The target, an odorant binding protein from Cossinae: MYYLIVFSFILSLAYTKSAQQVIRLEPDVNSRLLPIITQCVSETGSDPSIVLELSSMKISNEEQFKKFVYCGFTKSDLTTAEGHWKIEKALQFYPKTVEIAPLQKAMESCNKESGQDPADTTFKIFKCFIKRTPVLISF

The starting binder, a 117-residue nanobody: QVQLQESGGGLVQPGGSLRLSCAASGFTFDDYAMRWYRQAPGEEREFVAFILSSLGLINYADSVKGRFTISRDNGKNTLYLQMNSLKPEDTAVYFCVASPMFGGESWGQGTQVTVSS

Predicted structure:
């Protein structure tokens, strides 16, 4: 009885925690992102360390972060006029070694979020996606 | 444990040059974004320069563009700041900062730069 209860609890804990894989983007994708990131840092008046916040979600200034993210998504043609993600284009950023189906499902689930304006909508989707994605990007 | 030690600060006349170094240990140096910040007495810390090798991203504060150059030698685990055409307003304590993608940033103890006639 006691060991069956302990084993059930351990199994439940293991089931509720999925590992998120950490990857780097391919060099050609990084080369496309570099001018966009550079321009968005300038246009939003951001500290360039903001690029690290994309992975960590340790956001020092939420309003600045929203502007930076929206700038990058817009320049990458990843967002609609309403701030929702263009999922097929977003998936193209991932290397072919990554399983697309669970990424697409996470994006579709999160793309239902809506905010006060397009930048807020994009940001809410981003926050949702970072929690649900099986794959995190390390720059 | 991350360890950062700055050196190369000192007293210099306006128009002069200094090269700051930051020796790093206790982490995989190549994987970290590296930064320089500065703080004048009674002021907030101010961004100076940023380098992230994986993206090829280098960025400067407008106040130092064209005068300062950030670089790193990954074989020596050392970050550099070449400071040219120094001005009195560059007077500050300069800090080396190591920023991982995940986890907390680490700060050095700083090195004093004084630009005075």
């Amino acid at each position: 009885m006691y060991y069956l209860i302990v084993f059930s609890f351990i199994l439940s804990l293991a089931y509720t925690k999925s590992a998120q894989q950490v990857i780097r983007l391919e060099p050609d994708v990084n080369s496309r992102l570099l001018p966009i990131i550079t321009q968005c840092v300038s246009e939003t008046g951001s500290d360039p360390s903001i690029v690290l916040e994309l992975s960590s979600m340790k956001i020092s200034n939420e309003e600045q972060f929203k502007k930076f993210v929206y700038c990058g998504f817009t320049k990458s043609d990843l967002t609609t006029a309403e701030g929702h993600w263009k999922i097929e284009k977003a998936l193209q950023f991932y290397p072919k070694t990554v399983e697309i189906a669970p990424l697409q499902k996470a994006m579709e689930s999160c793309n239902k979020e809506s905010g006060q304006d397009p930048a807020d909508t994009t940001f809410k989707i981003f926050k949702c996606f970072i929690k649900r994605t099986p794959v995190l990007i390390s720059f | 444990q991350v360890q950062l030690q700055e050196s190369g600060g000192g007293l210099v006349q306006p128009g002069g040059s200094l090269r700051l170094s930051c020796a790093a240990s206790g982490f995989t140096f190549d994987d970290y974004a590296m930064r320089w910040y500065r703080q004048a007495p009674g002021e907030e810390r101010e961004f100076v320069a940023f380098i992230l090798s994986s993206l090829g991203l280098i960025n400067y504060a407008d106040s130092v563009k064209g005068r300062f150059t950030i670089s790193r030698d990954n074989g020596k685990n050392t970050l550099y700041l070449q400071m040219n055409s120094l001005k009195p307003e560059d007077t500050a304590v300069y800090f080396c900062v190591a920023s991982p993608m995940f986890g907390g940033e680490s700060w050095g103890q700083g090195t004093q730069v004084t630009v005075s006639s």

The site combined hydrophobic helix residues, including the target's L34, I37 and L52, with its C-terminal stretch from L136 to F139. The binder's CDR2 and CDR3 supplied much of the packing, while its D31 formed a salt bridge with target R24. All structures and effects were computed, and none was confirmed by experiment.

Numbering runs sequentially along each chain, not by an antibody scheme. Every swap was made in the binder and compared with the incumbent, the best design so far.

## Step 1: position 104

The first swap was G to R at position 104, where the CDR3 glycine grazed target K58. It was predicted to be neutral, and the starting design remained the incumbent. Arginine found no lasting partner, which probably explains its lack of effect.

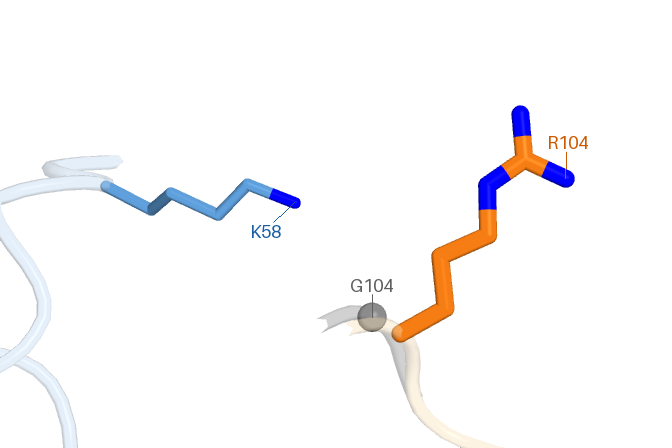
G to R at 104 near target K58, with the old side chain gray, the new one orange and target residues blue. The close-ups each come from a single predicted structure, whose polar contacts are dashed; the text goes by what most predictions agree on, which may be fewer bonds.

## Step 2: positions 55 and 56

L to T at position 55 came with G to V at position 56. In CDR2, the leucine had rested on target N30, I37 and F139, and the glycine had brushed target L34. Predicted affinity fell sharply, and no reliable pose emerged. Lost hydrophobic surface or a crowded loop could have been responsible.

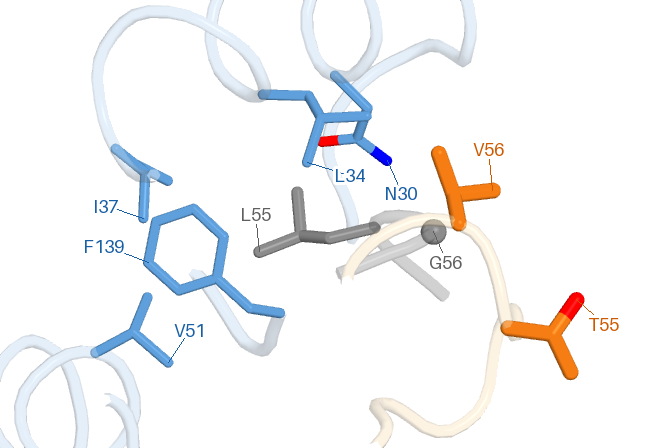
L to T at 55 and G to V at 56, overlaid on the earlier pose near target L34, I37 and F139.

## Step 3: positions 52 and 104

L to N at position 52, which lightly touched target V51, L52 and F139, accompanied G to K at position 104, near target K58. The pair was predicted to be highly deleterious, leaving the binder's placement uncertain. Since position 104 had tolerated a positive charge, a polar amide among hydrophobic neighbours was the likelier cause.

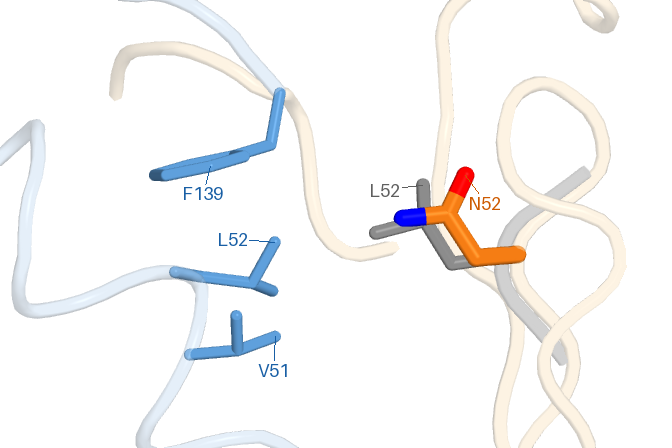
L to N at 52, overlaid on the earlier pose beside target V51, L52 and F139.

## Step 4: positions 57 and 102

This step combined L to T at position 57, against target L34, with F to Y at position 102, against target V22, S55, S56 and L136. It was predicted to weaken binding greatly, and the complex could not be modelled with confidence. Each swap brought a hydroxyl to a nonpolar contact, so either might have contributed.

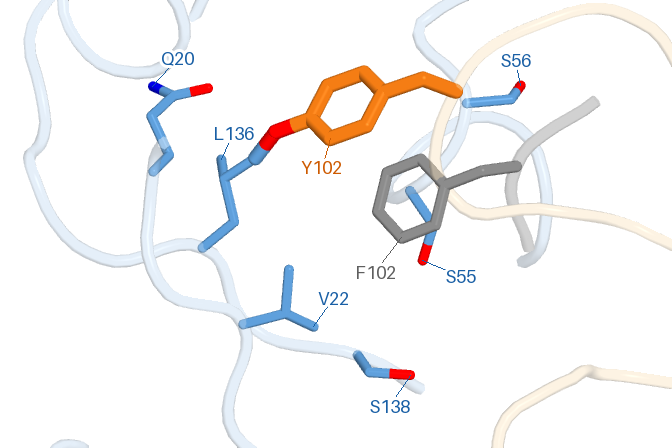
F to Y at 102 with target V22, S55, S56 and L136.

## Step 5: position 104

G to P at position 104 replaced the glycine that skimmed target K58. The swap was predicted to be beneficial and entered the incumbent. Proline made no steady contact with the target, so the gain may have come from restricting the CDR3 backbone.

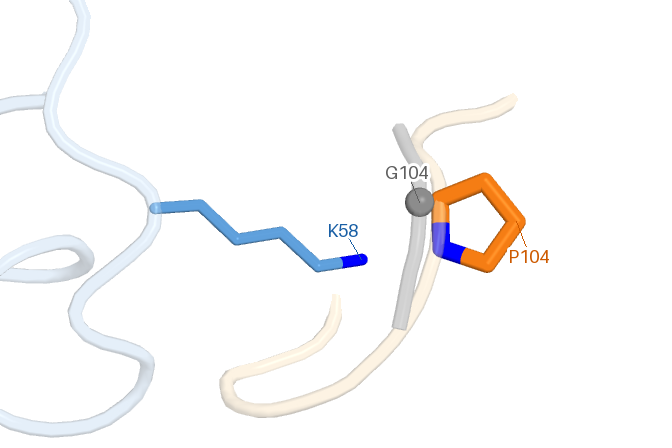
G to P at 104 near target K58.

## Step 6: positions 57 and 101

L to I at position 57 was paired with M to I at position 101. The leucine had met target L34 and I37, and the methionine target L52, S55, S138 and F139. Predicted affinity fell steeply, with no dependable pose. Both positions stayed hydrophobic, suggesting that branching next to the backbone suited at least one poorly.

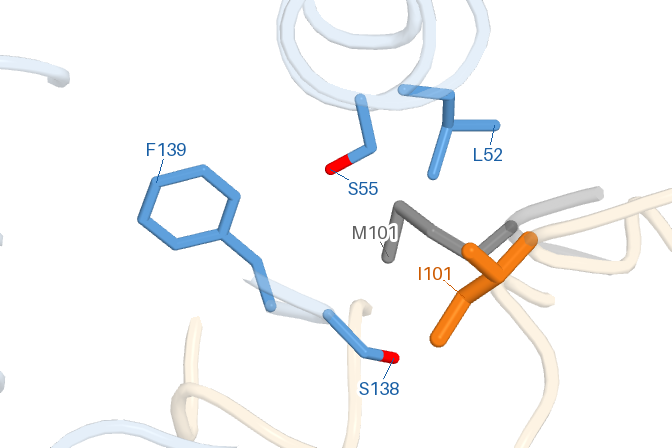
M to I at 101, overlaid on the earlier pose with target L52, S55, S138 and F139.

## Step 7: position 33

A to V at position 33 enlarged a CDR1 residue lying against target L52. This was predicted to be very harmful, and no convincing complex formed. There was probably no room for two extra methyl groups.

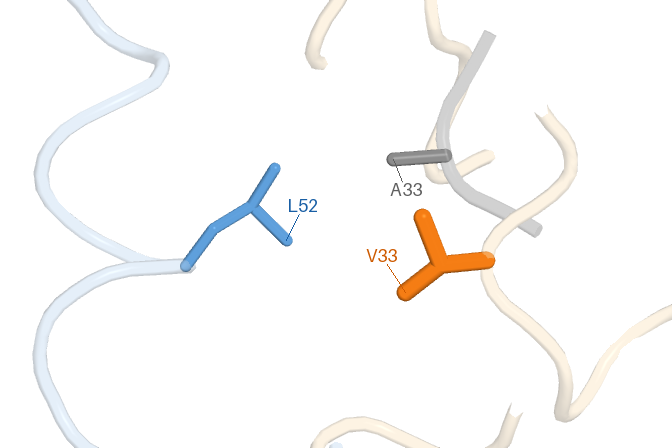
A to V at 33 beside target L52.

## Step 8: position 57

L to A at position 57 shortened the side chain covering target L34 and I37. The swap was predicted to weaken binding and was dropped. Alanine only grazed target L34, and the hydrogen bond from binder Y37 to target D47 disappeared. New contacts elsewhere, including binder F50 on target L52, apparently could not replace the lost packing.

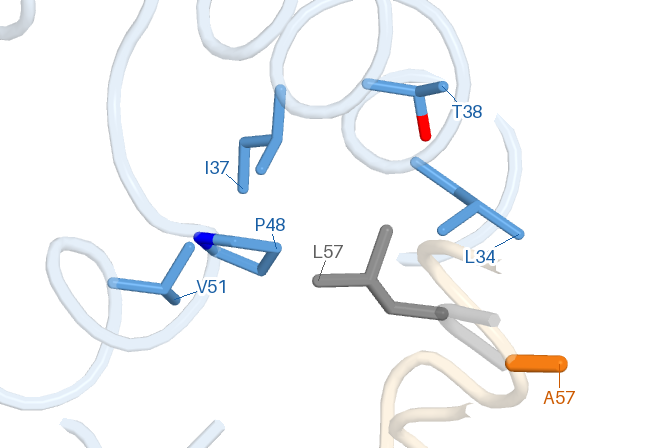
L to A at 57 with target L34, I37, P48 and V51.

## Step 9: positions 52 and 55

L to Y at position 52, which leaned on target F139, came with L to S at position 55, which contacted target N30, I37 and F139. Together they were predicted to be severely deleterious, and the pose became unreliable. Added bulk at the first position or lost hydrophobic cover at the second could have disturbed the fit around target F139.

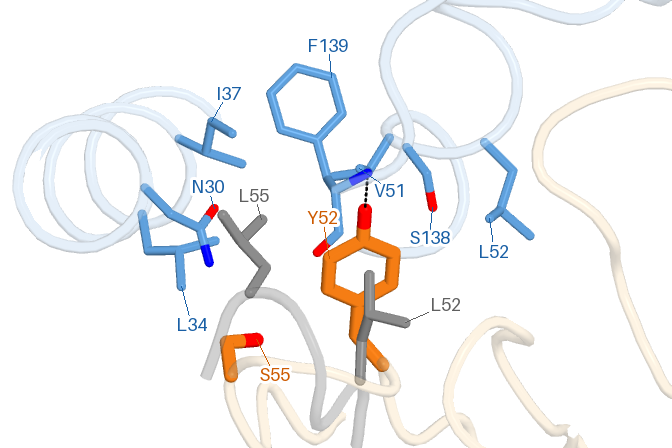
L to Y at 52 and L to S at 55 near target N30, I37 and F139.

## Step 10: position 55

L to E at position 55 changed only the leucine lying on target N30, I37 and F139. Predicted affinity fell heavily, and the binder had no well-defined placement. Burying a carboxylate in this largely nonpolar patch probably cost too much desolvation energy.

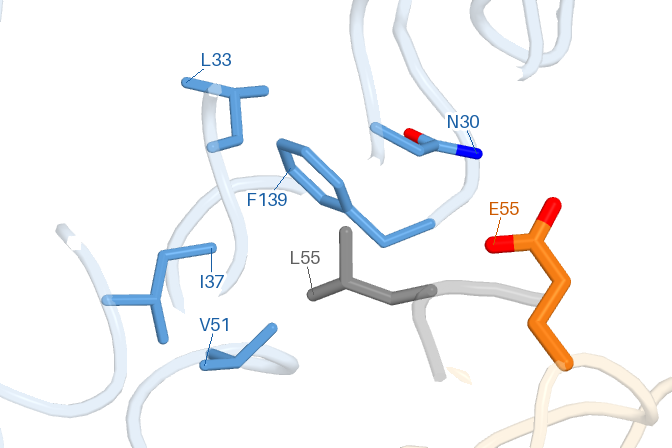
L to E at 55, overlaid on the earlier pose with target N30, I37 and F139.

## Step 11: position 55

L to I at position 55 reshaped the same contact with target N30, I37 and F139. It was predicted to be harmless but no advance, so leucine stayed. Isoleucine kept target N30 and F139 while losing I37, suggesting that hydrophobic bulk mattered more here than exact shape.

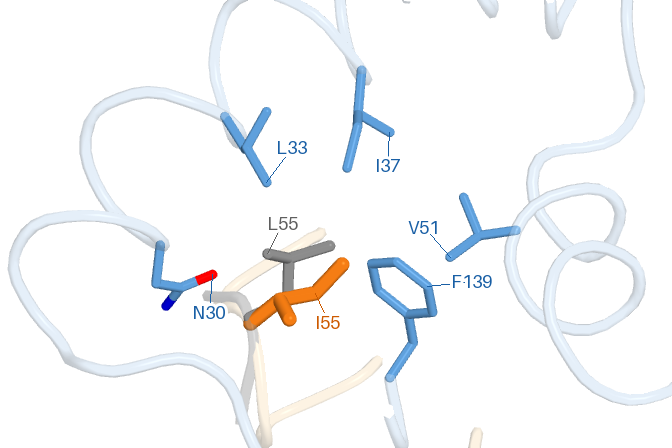
L to I at 55 with target N30, I37 and F139.

## Step 12: position 56

G to S at position 56 added a side chain where the binder just reached target L34. It was predicted to be strongly harmful, with no trustworthy pose. So slight a contact does not explain this, but the loop may have needed a backbone conformation that glycine adopts most easily.

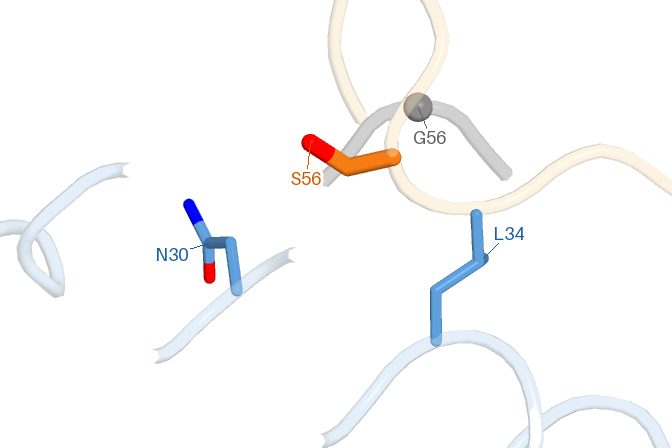
G to S at 56 near target N30 and L34.

## Step 13: position 57

L to Y at position 57 put a ring in place of the leucine on target L34 and I37. Predicted affinity rose, and the variant became the incumbent. Tyrosine kept both contacts and reached target P48 and V51, probably helping by covering more nonpolar surface. The pose shifted too: binder D31 gained a backbone hydrogen bond with target S138, while binder Y37 lost its bond to target D47.

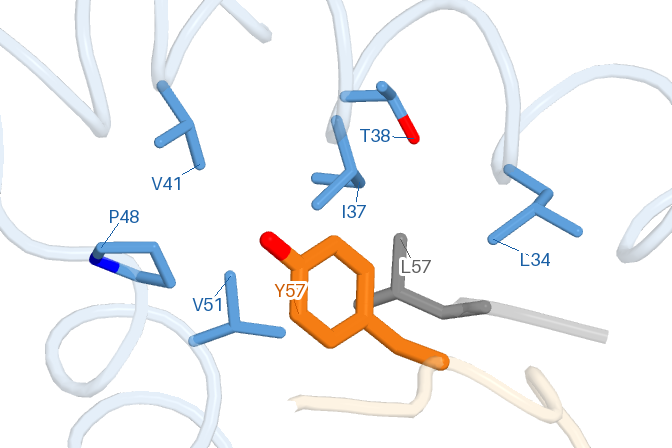
L to Y at 57 with target L34, I37, P48 and V51.

## Step 14: position 101

M to L at position 101 altered a side chain that now lay on target L136 and S138. The swap was predicted to weaken binding drastically, leaving the complex poorly defined. Methionine's flexible, unbranched chain may have fitted where a fork could not.

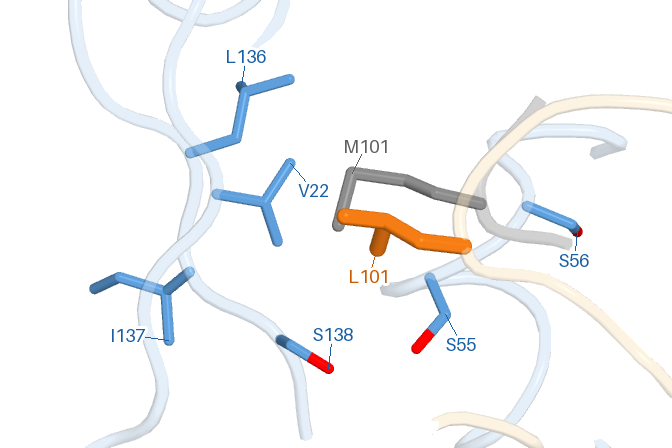
M to L at 101 near target L136, I137 and S138.

## Step 15: positions 100 and 101

P to L at position 100, which brushed target S55 and S56, was combined with M to L at position 101, on target L136 and S138. Predicted affinity fell far below the incumbent's, without a credible pose. The swap at 101 had done the same alone, so little could be inferred about position 100.

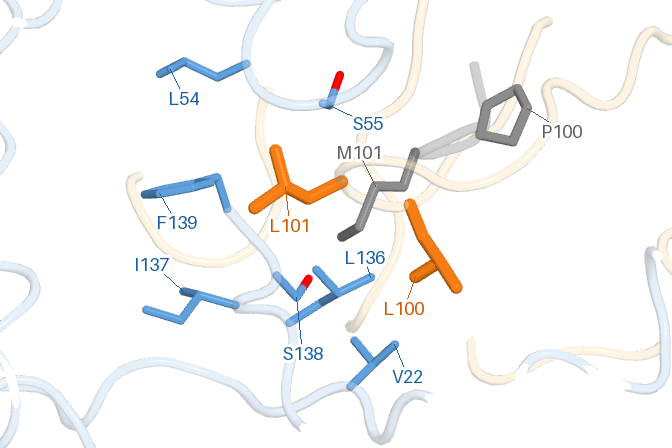
P to L at 100 and M to L at 101 near target V22, S55, L136 and S138.

## Step 16: position 52

L to I at position 52 moved the branch point of a side chain now touching target S55 and F139. This was predicted to be markedly deleterious, and the binder could not be placed reliably. Unlike position 55, this spot seemed to demand leucine's particular shape.

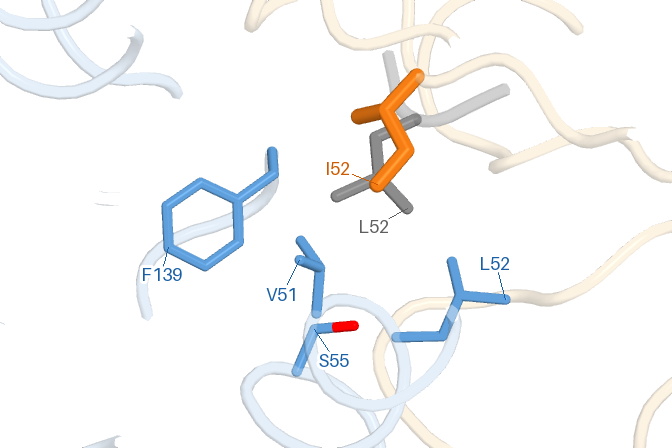
L to I at 52 with target V51, L52, S55 and F139.

## Step 17: position 101

M to V at position 101 shortened the residue against target L136 and S138. It was predicted to be highly harmful, and no clear pose resulted. Like isoleucine and leucine, valine is branched and has less reach than methionine, and either trait might have spoiled the fit.

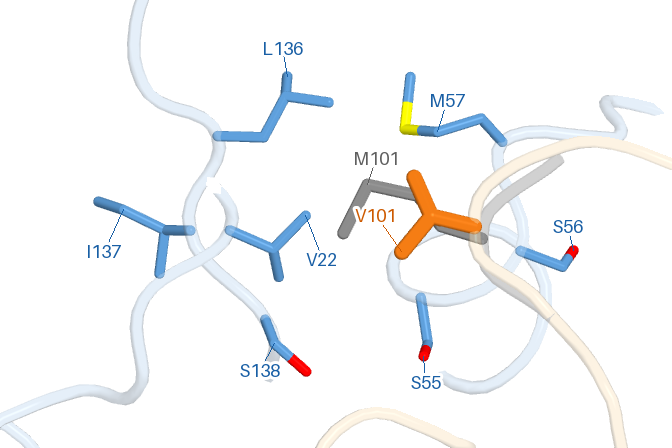
M to V at 101 near target L136, I137 and S138.

## Step 18: positions 35 and 100

R to N at position 35, on target L52, came with P to L at position 100, which skimmed target S55 and S56. The pair was predicted to strengthen binding, and both swaps were kept. In a shifted pose, asparagine still touched target L52, while leucine settled on target V22, L136 and I137. Binder A33 also gained contact with target F139. The new hydrophobic packing, removal of a charge beside target L52, or both may have helped.

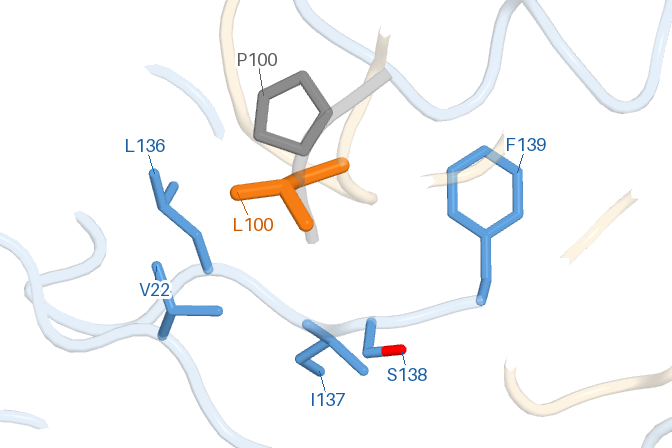
P to L at 100, with the old binder overlaid on the new pose near target V22, L136 and I137.

## The resulting design

The best design carried N35, Y57, L100 and P104. Its interface was modelled with confidence, and its predicted affinity was far above that of the start.

Its sequence: QVQLQESGGGLVQPGGSLRLSCAASGFTFDDYAMNWYRQAPGEEREFVAFILSSLGYINYADSVKGRFTISRDNGKNTLYLQMNSLKPEDTAVYFCVASLMFGPESWGQGTQVTVSS

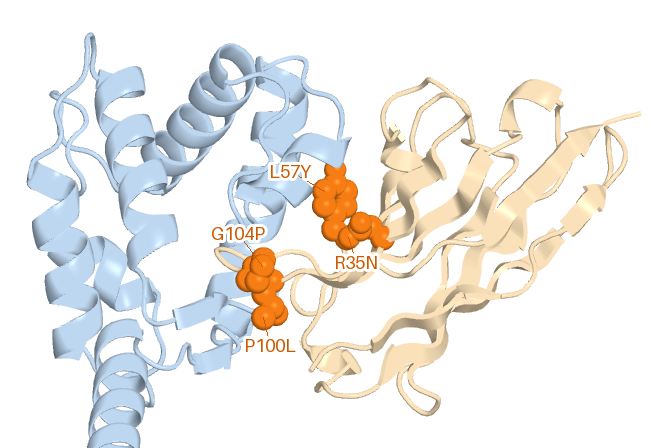
The final complex, with the target pale blue, the binder pale orange and side chains that differ from the start as orange spheres.

## What the target favored

The predictions favored hydrophobic cover on two surfaces. Around the target's L34 and F139, they preferred leucine at binder position 52, leucine or isoleucine at 55, and tyrosine at 57, which ended on target L34 and T38. Along the target's C-terminal strand, CDR3 supplied L100, an unbranched M101 that also bonded to the backbone of target I137, and an aromatic F102 that reached target F126, F129 and I130.

Polar contacts, never tested by swaps, completed the interface, with binder D30, D31, S53 and S54 gathered around target R24. The predictions also favored alanine at binder position 33, glycine at 56 and proline at 104, while N35 was supported only together with L100.

The swaps to avoid, by these predictions, were added bulk at binder positions 33 or 56, a negative charge at 55, truncation at 57, isoleucine at 52 and branched side chains at 101.